# Mutating a nanobody against orotate phosphoribosyltransferase

The target is orotate phosphoribosyltransferase from Bacteroidota, possibly a single domain of it.

Target sequence: MEFSSDKVQVSKSPEELFALFDNLENMKLFMPASVERFEADENTFVFGLKGMPDVRLLVDEKTVPSMMKFKAASSKLDFTLACMIEAKEGGSQVYYDFAGKFNPMIKMMVERPLKKFIEELAEATGKL

Starting nanobody, numbered sequentially along its chain: QVQLVESGGGLAKPGGSLRLSCVATGTIYKINVMGWYRQAPGKDRELVAEIFSDGITNYADSVKGRFTISRDDAKNAVYLQMSDLKSEDTAVYYCNIKTWVEVGPDYDLESYWGQGTRVTVSS

Backbone model:
């Protein structure tokens, strides 16, 4: 299961956006309304969607200022989410890459809510 | 332990209506799918209707337009409004949920069934 969000334009530079994402507590400022729970510490955050377990994400990889990649801390919901930042005239262009391997039953249960969440996250990021 | 309590079955005439209810109780974490299945004598159990946590519904062709599924997440309940009942709707109706359960620091997906409620449609 792999997909990417729409690309969104943001007036902040890649360096400004990366600094914002590098403090995971800041992510609560643009979590979609569908998120029922958000908590963060230095290197992880947790988000909760209706009908799904609360998912903890760990910082997996950084390429300053163009990419921050997170990995799920679950063997049952094993996926990665990468925030991709490209420099563009007037600011940045941002999108999210999702990749996960799920058994067919789990995929059926999570595909729609996760895809919707990723698109909503991109849309909210565009308002920064 | 999750327990499903079904109600609302019984006898109806053709063209009549019944409303089935199912309430999930016990150690419930995150219910993803709630639904109704049915089994007529000598037949396999078949899906009637299901409703996902995001509100998406799925109906068997034989009940589309006559039955309506809904859920109340505050009560962990699922309902089946059955209208324009036909003799072919005679069956035992089973509630089913697919729910996440906590397993140590991780999760698993479990399926639970009710004991069934009989619906009989006859003249």
């Amino acid at each position: 299961m792999e997909f990417s969000s729409d690309k969104v334009q943001v007036s902040k530079s890649p360096e400004e956006l990366f600094a914002l994402f590098d403090n995971l507590e800041n992510m609560k400022l643009f979590m979609p309304a569908s998120v029922e729970r958000f908590e963060a510490d230095e290197n992880t955050f947790v988000f909760g969607l209706k009908g799904m377990p609360d998912v903890r994400l760990l910082v997996d990889e950084k390429t300053v200022p163009s990419m921050m990649k997170f990995k799920a801390a679950s063997s049952k919901l094993d996926f990665t989410l990468a925030c991709m930042i490209e420099a563009k005239e007037g600011g940045s262009q941002v999108y999210y890459d999702f990749a996960g391997k799920f058994n067919p039953m789990i995929k059926m249960m999570v595909e729609r809510p996760l895809k919707k969440f990723i698109e909503e996250l991109a849309e909210a990021t565009g308002k920064l | 332990q999750v327990q499903l309590v079904e109600s609302g079955g019984g006898l109806a005439k053709p063209g009549g209506s019944l409303r089935l209810s199912c309430v999930a109780t016990g150690t419930i974490y995150k219910i993803n799918v709630m639904g109704w299945y049915r089994q007529a004598p000598g037949k396999d159990r078949e899906l009637v209707a299901e409703i996902f946590s995001d509100g998406i519904t799925n109906y068997a062709d034989s009940v589309k337009g006559r039955f309506t599924i809904s859920r109340d997440d505050a009560k962990n309940a699922v309902y089946l409004q059955m209208s324009d009942l036909k003799s072919e709707d005679t069956a035992v109706y089973y509630c089913n949920i697919k729910t996440w359960v906590e397993v140590g620091p991780d999760y698993d997906l479990e399926s639970y069934w009710g004991q069934g409620t009989r619906v009989t449609v006859s003249s």

The structures and binding effects described here are a model's educated guesses, and none has been measured.

## Round 1: p.Ile31Leu

With p.Ile31Leu in CDR1, the nanobody is predicted to bind much more weakly than the starting design. Ile31 only grazes target Gly51, yet the leucine variant cannot be placed on the target with confidence. So faint a contact does not explain the drop. The starting sequence remains the working design.

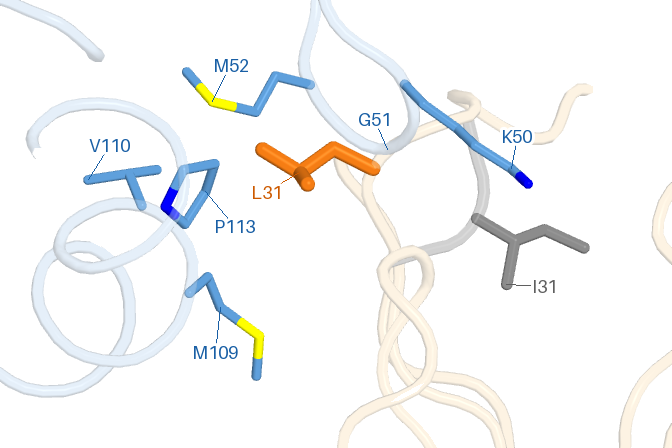
The p.Ile31Leu variant laid onto the earlier pose, with the old side chain gray, the new one orange and target residues, including Gly51 and Met109, blue. These views use one predicted model apiece and draw its polar contacts as dashes; the text follows the consensus of the predictions, so the two can differ.

## Round 2: p.Tyr29Phe

The CDR1 mutation p.Tyr29Phe is predicted to impair binding and is dropped. Tyr29 rests against target Pro53 and hydrogen-bonds to the backbone of target Asp54, whereas Phe29 makes no lasting contact. The hydroxyl probably helps hold the ring against this target loop.

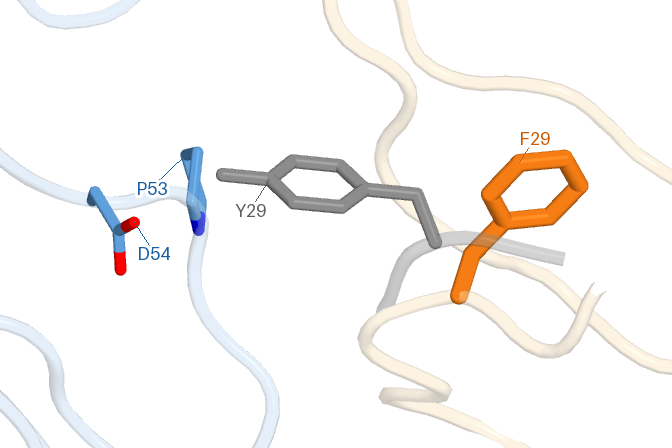
Binder p.Tyr29Phe beside target Pro53 and Asp54.

## Round 3: p.Ser53Arg

In CDR2, p.Ser53Arg scores far below the working design and is set aside. Ser53 lies against target Lys50 and hydrogen-bonds to its backbone; with arginine, no reliable binding pose emerges. This design may depend on the serine's hydrogen bond, which a long, charged side chain would struggle to reproduce.

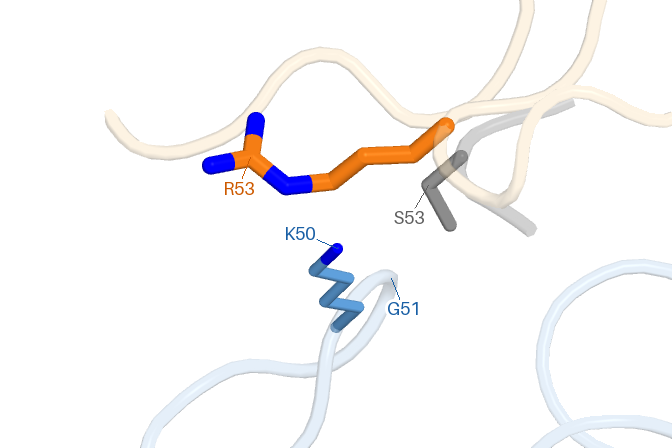
Binder p.Ser53Arg near target Lys50 and Gly51.

## Round 4: p.Tyr107Phe

The CDR3 variant p.Tyr107Phe is predicted to bind more tightly and becomes the working design. Tyr107 touches target Pro53 and hydrogen-bonds to the backbone of target Asp54. Phe107 gives up that bond, keeps Pro53 and adds target Ser74, Lys76 and Leu77. Without its hydroxyl, the ring seems free to settle between the two target loops.

Elsewhere, binder Phe52 meets target Met108, while binder Lys30 loses its packing against target Gly51 and binder Ser53 its hydrogen bond to target Lys50.

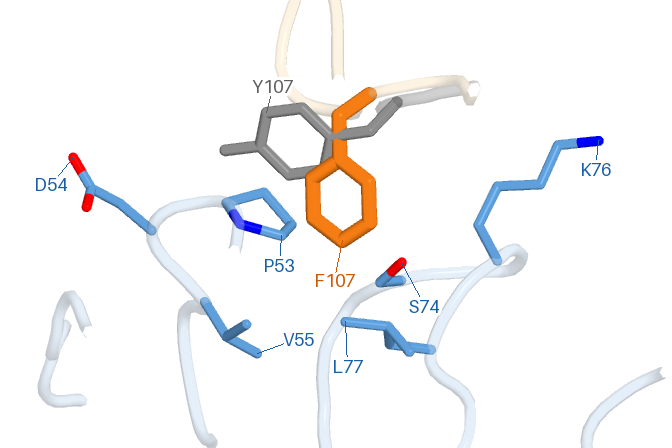
Binder p.Tyr107Phe among target Pro53, Asp54, Ser74, Lys76 and Leu77.

## Round 5: p.Ile56Phe

Adding p.Ile56Phe in CDR2 is predicted to improve binding, and it is carried forward with Phe107. Both side chains lie against target Arg112, but an aromatic ring offers arginine a broad face and possibly a cation–π interaction. Binder Phe52 also gains contact with target Met109, while binder Leu109 parts from target Met105.

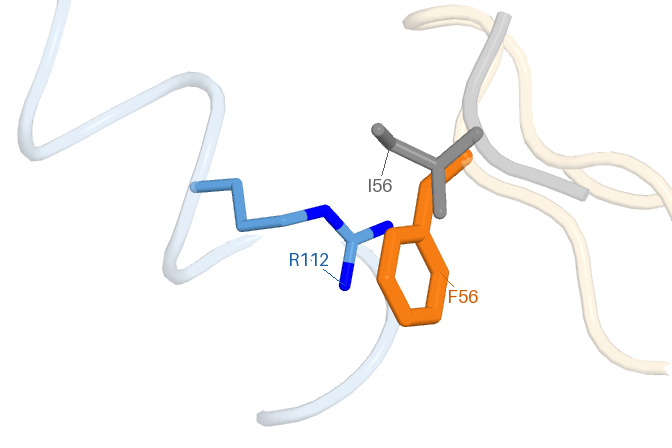
Binder p.Ile56Phe next to target Arg112.

## Round 6: p.Asp54Gly

The CDR2 mutation p.Asp54Gly is predicted to impair binding severely, so the aspartate stays. Binder Asp54 forms a salt bridge with target Arg112, and glycine holds no stable contact in its place. CDR3 also loses some packing, including that of Trp100 against target Leu77. The missing charge pair is the likeliest cause, perhaps compounded by a more flexible loop.

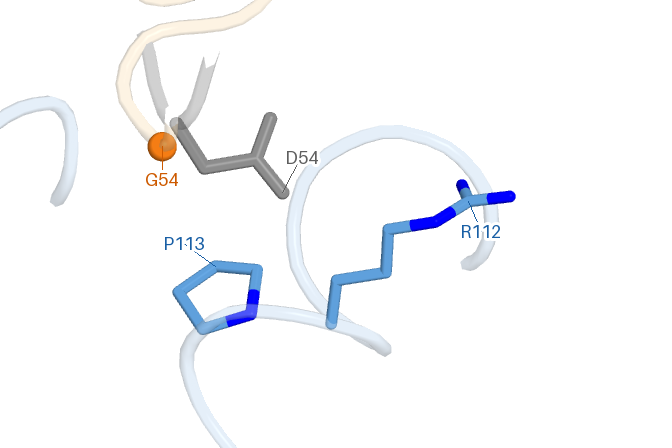
Binder p.Asp54Gly with target Arg112 and Pro113.

## Round 7: p.Lys30Ser

In CDR1, p.Lys30Ser scores far below the working design. Lys30 forms salt bridges with target Glu36 and Asp54, hydrogen-bonds to the backbone of target Leu49 and Met52, and leans on Met52. Serine retains only the bond to Met52. It is uncharged and presumably too short to reach the rest of this network.

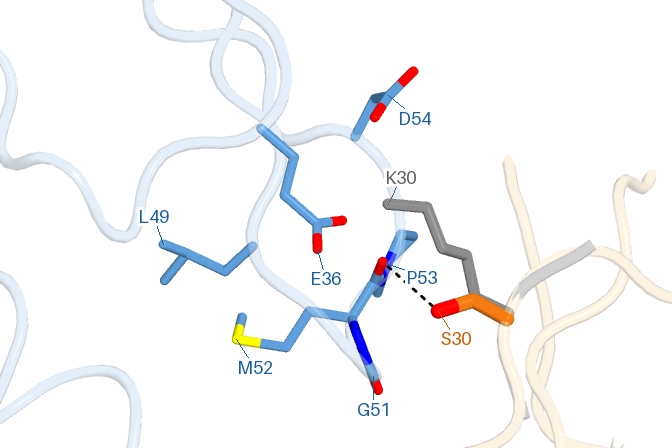
Binder p.Lys30Ser with target Glu36, Leu49, Met52 and Asp54.

## Round 8: p.Phe107Pro

With p.Phe107Pro in CDR3, the nanobody is predicted to bind much more weakly. In the working design, Phe107 spans target Pro53, Val55, Ser74, Lys76 and Leu77; proline reaches only Pro53. The salt bridge from binder Asp108 to target Lys76 disappears too. Proline likely leaves the site underfilled and may reshape the loop, so Phe107 stays.

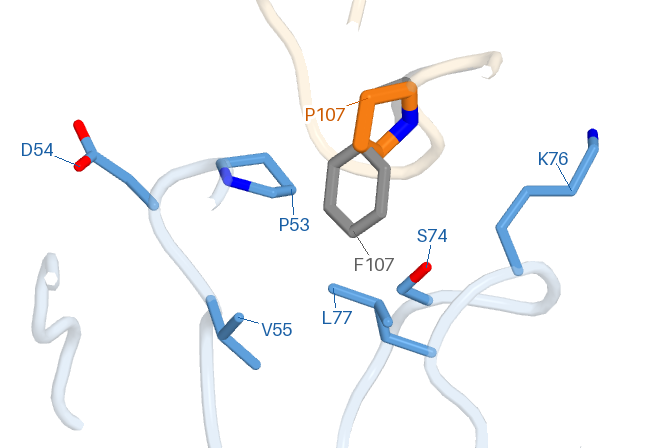
Binder p.Phe107Pro among target Pro53, Val55, Ser74, Lys76 and Leu77.

## Round 9: p.Asn32Phe

The CDR1 variant p.Asn32Phe scores below the working design. Asn32 hydrogen-bonds to the backbone of target Gly51 and Met109 and also nestles against Met109. Phenylalanine trades those bonds for nonpolar contact with target Met52, Met109, Val110 and Pro113. Binder Asp54 gains a salt bridge to target Lys116, but binder Lys30 loses its bridge to target Glu36. The added hydrophobic surface apparently fails to repay the disturbance.

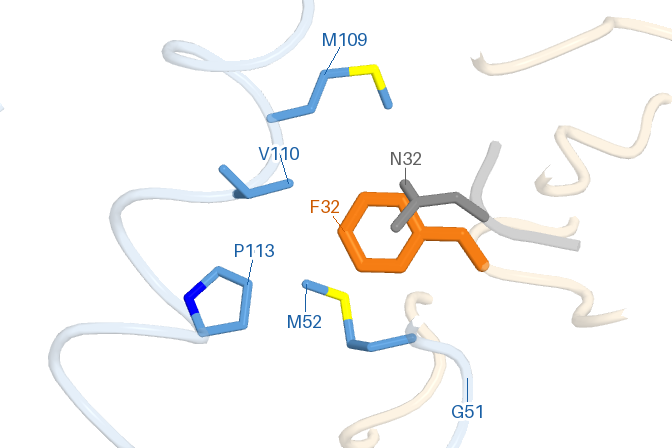
Binder p.Asn32Phe with target Gly51, Met52, Met109, Val110 and Pro113.

## Round 10: p.Tyr29Met

Binding is predicted to be weaker with p.Tyr29Met in CDR1. Methionine preserves the contact with target Pro53 but not the hydrogen bond to the backbone of target Asp54. Together with round 2, this suggests that a nonpolar side chain alone cannot stand in for tyrosine here.

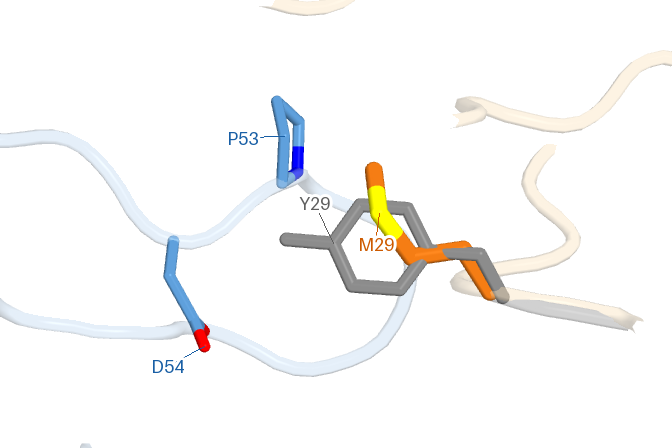
Binder p.Tyr29Met beside target Pro53 and Asp54.

## Round 11: p.Asn32His

The CDR1 mutation p.Asn32His is predicted to impair binding greatly. Histidine keeps asparagine's hydrogen bonds to target Gly51 and Met109 and its packing against Met109, so its own contacts do not explain the result. Nearby, binder Val33 loses target Met109, and binder Phe52 loses target Met108 and Met109. As in round 9, a ring at position 32 may crowd its neighbors.

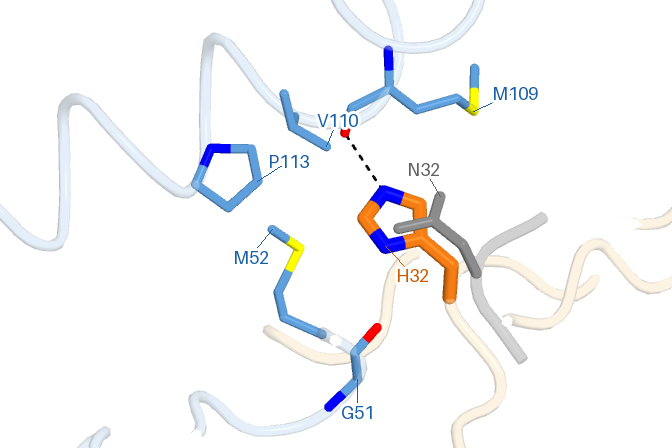
Binder p.Asn32His with target Gly51, Met52, Met109 and Val110.

## Round 12: p.Phe52Lys

In CDR2, p.Phe52Lys scores far below the working design. Phe52 covers Met108 and Met109 on a target helix, whereas lysine merely brushes Met108. Binder Trp100 also exchanges target Leu77 and Met109 for Val110. A flexible, charged side chain is probably a poor partner for this greasy methionine surface.

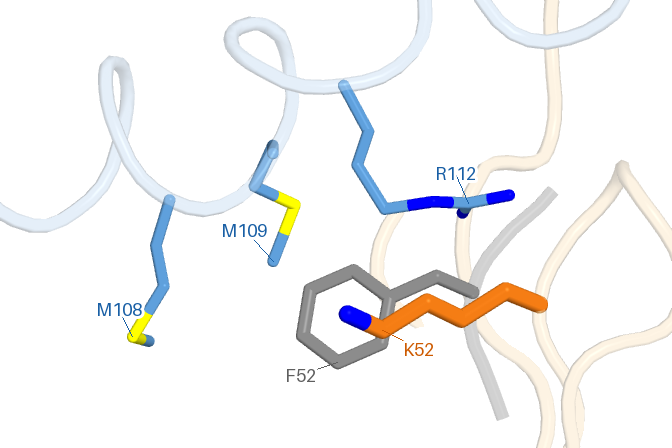
Binder p.Phe52Lys near target Met108, Met109 and Arg112.

## Round 13: p.Lys30Leu

The CDR1 variant p.Lys30Leu is predicted to bind more weakly than the working design. Lysine's salt bridges and hydrogen bonds vanish, and the main chain of binder Leu30 and Ile31 bonds to that of target Gly51 instead. Binder Tyr29 and Asn32 lose their hydrogen bonds to target Asp54 and Gly51, respectively. CDR1 appears to adopt another arrangement that compensates only partly.

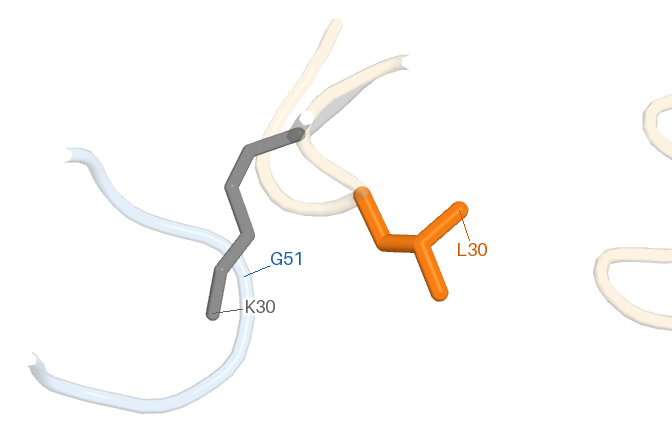
Binder p.Lys30Leu at target Gly51, with the old binder laid onto the new pose.

## Round 14: p.Ser53Arg

Applied to the design carrying Phe56 and Phe107, p.Ser53Arg scores about level with it and is not adopted. Ser53 in CDR2 now only skims target Lys50 and Gly51. Arginine presses against both but brings its positive charge close to Lys50, which loses its salt bridge to binder Asp73. These effects may cancel.

The contrast with round 3 shows that a mutation's effect depends on its background. The serine's hydrogen bond has been absent since round 4, so there is plausibly less to lose.

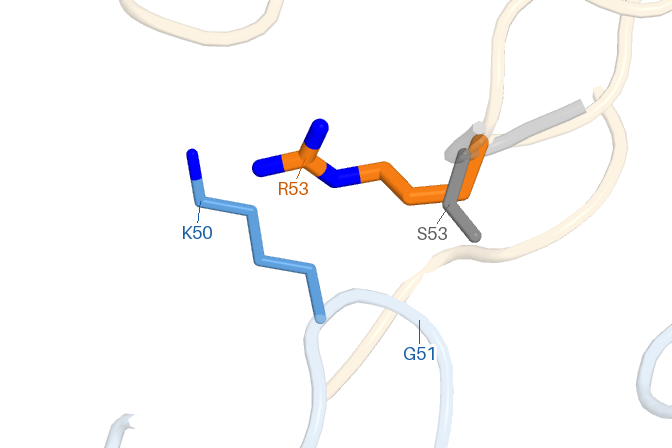
Binder p.Ser53Arg alongside target Lys50 and Gly51.

## Round 15: p.Asp106Asn

Much weaker binding is predicted for p.Asp106Asn in CDR3. Asp106 hydrogen-bonds to target Ser74 and Ser75, including the backbone of Ser75, while the asparagine variant yields no trustworthy pose. The two side chains are nearly the same size, which suggests that this serine loop needs the carboxylate as a charged hydrogen-bond acceptor.

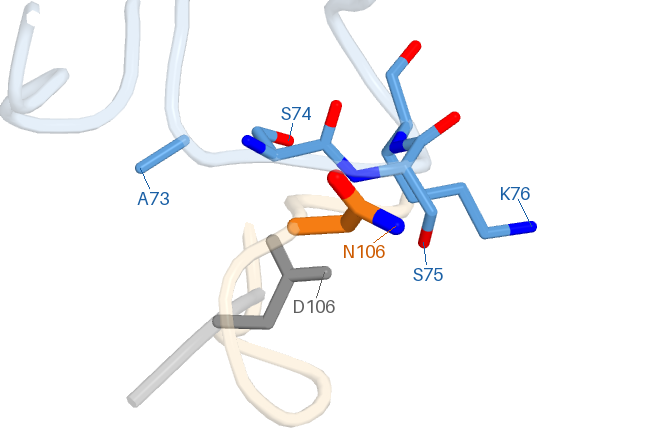
The p.Asp106Asn variant laid onto the earlier pose, near target Ala73, Ser74, Ser75 and Lys76.

## Round 16: p.Lys30Met

In CDR1, p.Lys30Met scores far below the working design. Methionine lies along target Gly51, Met52 and Pro53 but forms none of lysine's salt bridges or hydrogen bonds. Binder Tyr29 also loses its bond to target Asp54. Since serine, leucine and methionine all fall short, lysine's charged tip appears to be what this position needs.

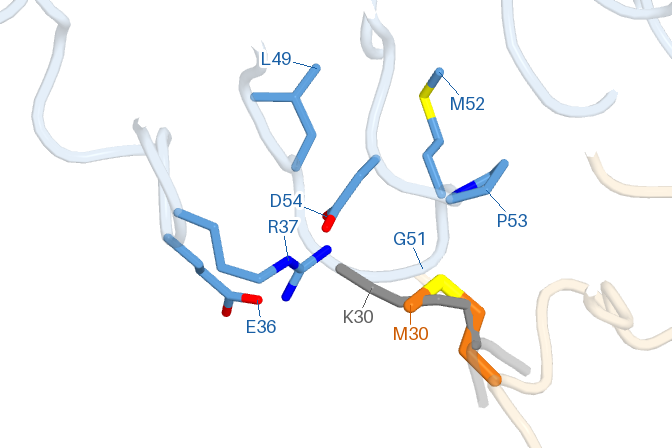
Binder p.Lys30Met with target Glu36, Gly51, Met52, Pro53 and Asp54.

## The resulting design

The best design carries p.Ile56Phe and p.Tyr107Phe. It is predicted to bind much more tightly than the starting nanobody, and its interface is modelled with confidence.

Final sequence: QVQLVESGGGLAKPGGSLRLSCVATGTIYKINVMGWYRQAPGKDRELVAEIFSDGFTNYADSVKGRFTISRDDAKNAVYLQMSDLKSEDTAVYYCNIKTWVEVGPDFDLESYWGQGTRVTVSS

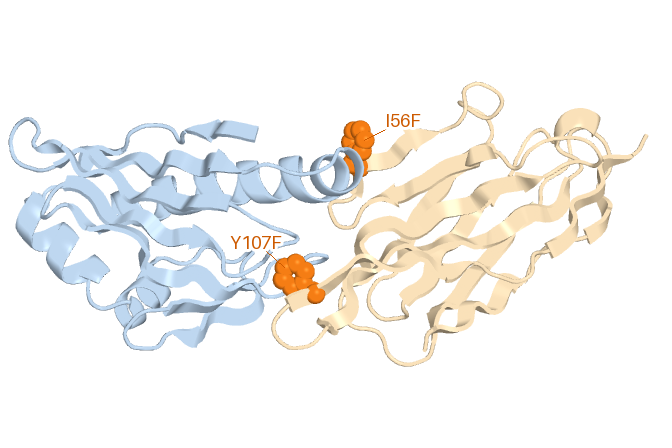
The whole final complex, with the target pale blue, the binder pale orange and the side chains that differ from the start as orange spheres.

## What this target wants from a binder

Along the target loop from Leu49 to Asp54, the predictions favor specific polar groups in CDR1. Binder Tyr29 supplies a hydroxyl, Lys30 a positive charge for target Glu36 and Asp54, and Asn32 a compact amide that links the loop to target Met109. They also favor carboxylates at binder positions 54 and 106, facing target Arg112 and target Ser74 and Ser75, respectively.

Phenylalanine is favored at binder position 52 against the helix methionines, at 56 against target Arg112, and at 107 between target Pro53 and Leu77. Binder Trp100 makes broad hydrophobic contact, and binder Asp73 and Asp108 pair with target Lys50 and Lys76, although no mutation tests these positions.

The predictions argue against removing the charges at binder positions 30, 54 and 106, dropping the hydroxyl at 29, or placing a ring at 32, lysine at 52 or proline at 107. Arginine at 53 is at best neutral. Even conservative swaps call for care: leucine at 31 is strongly disfavored, and the same tyrosine-to-phenylalanine change is predicted to help at 107 and hurt at 29.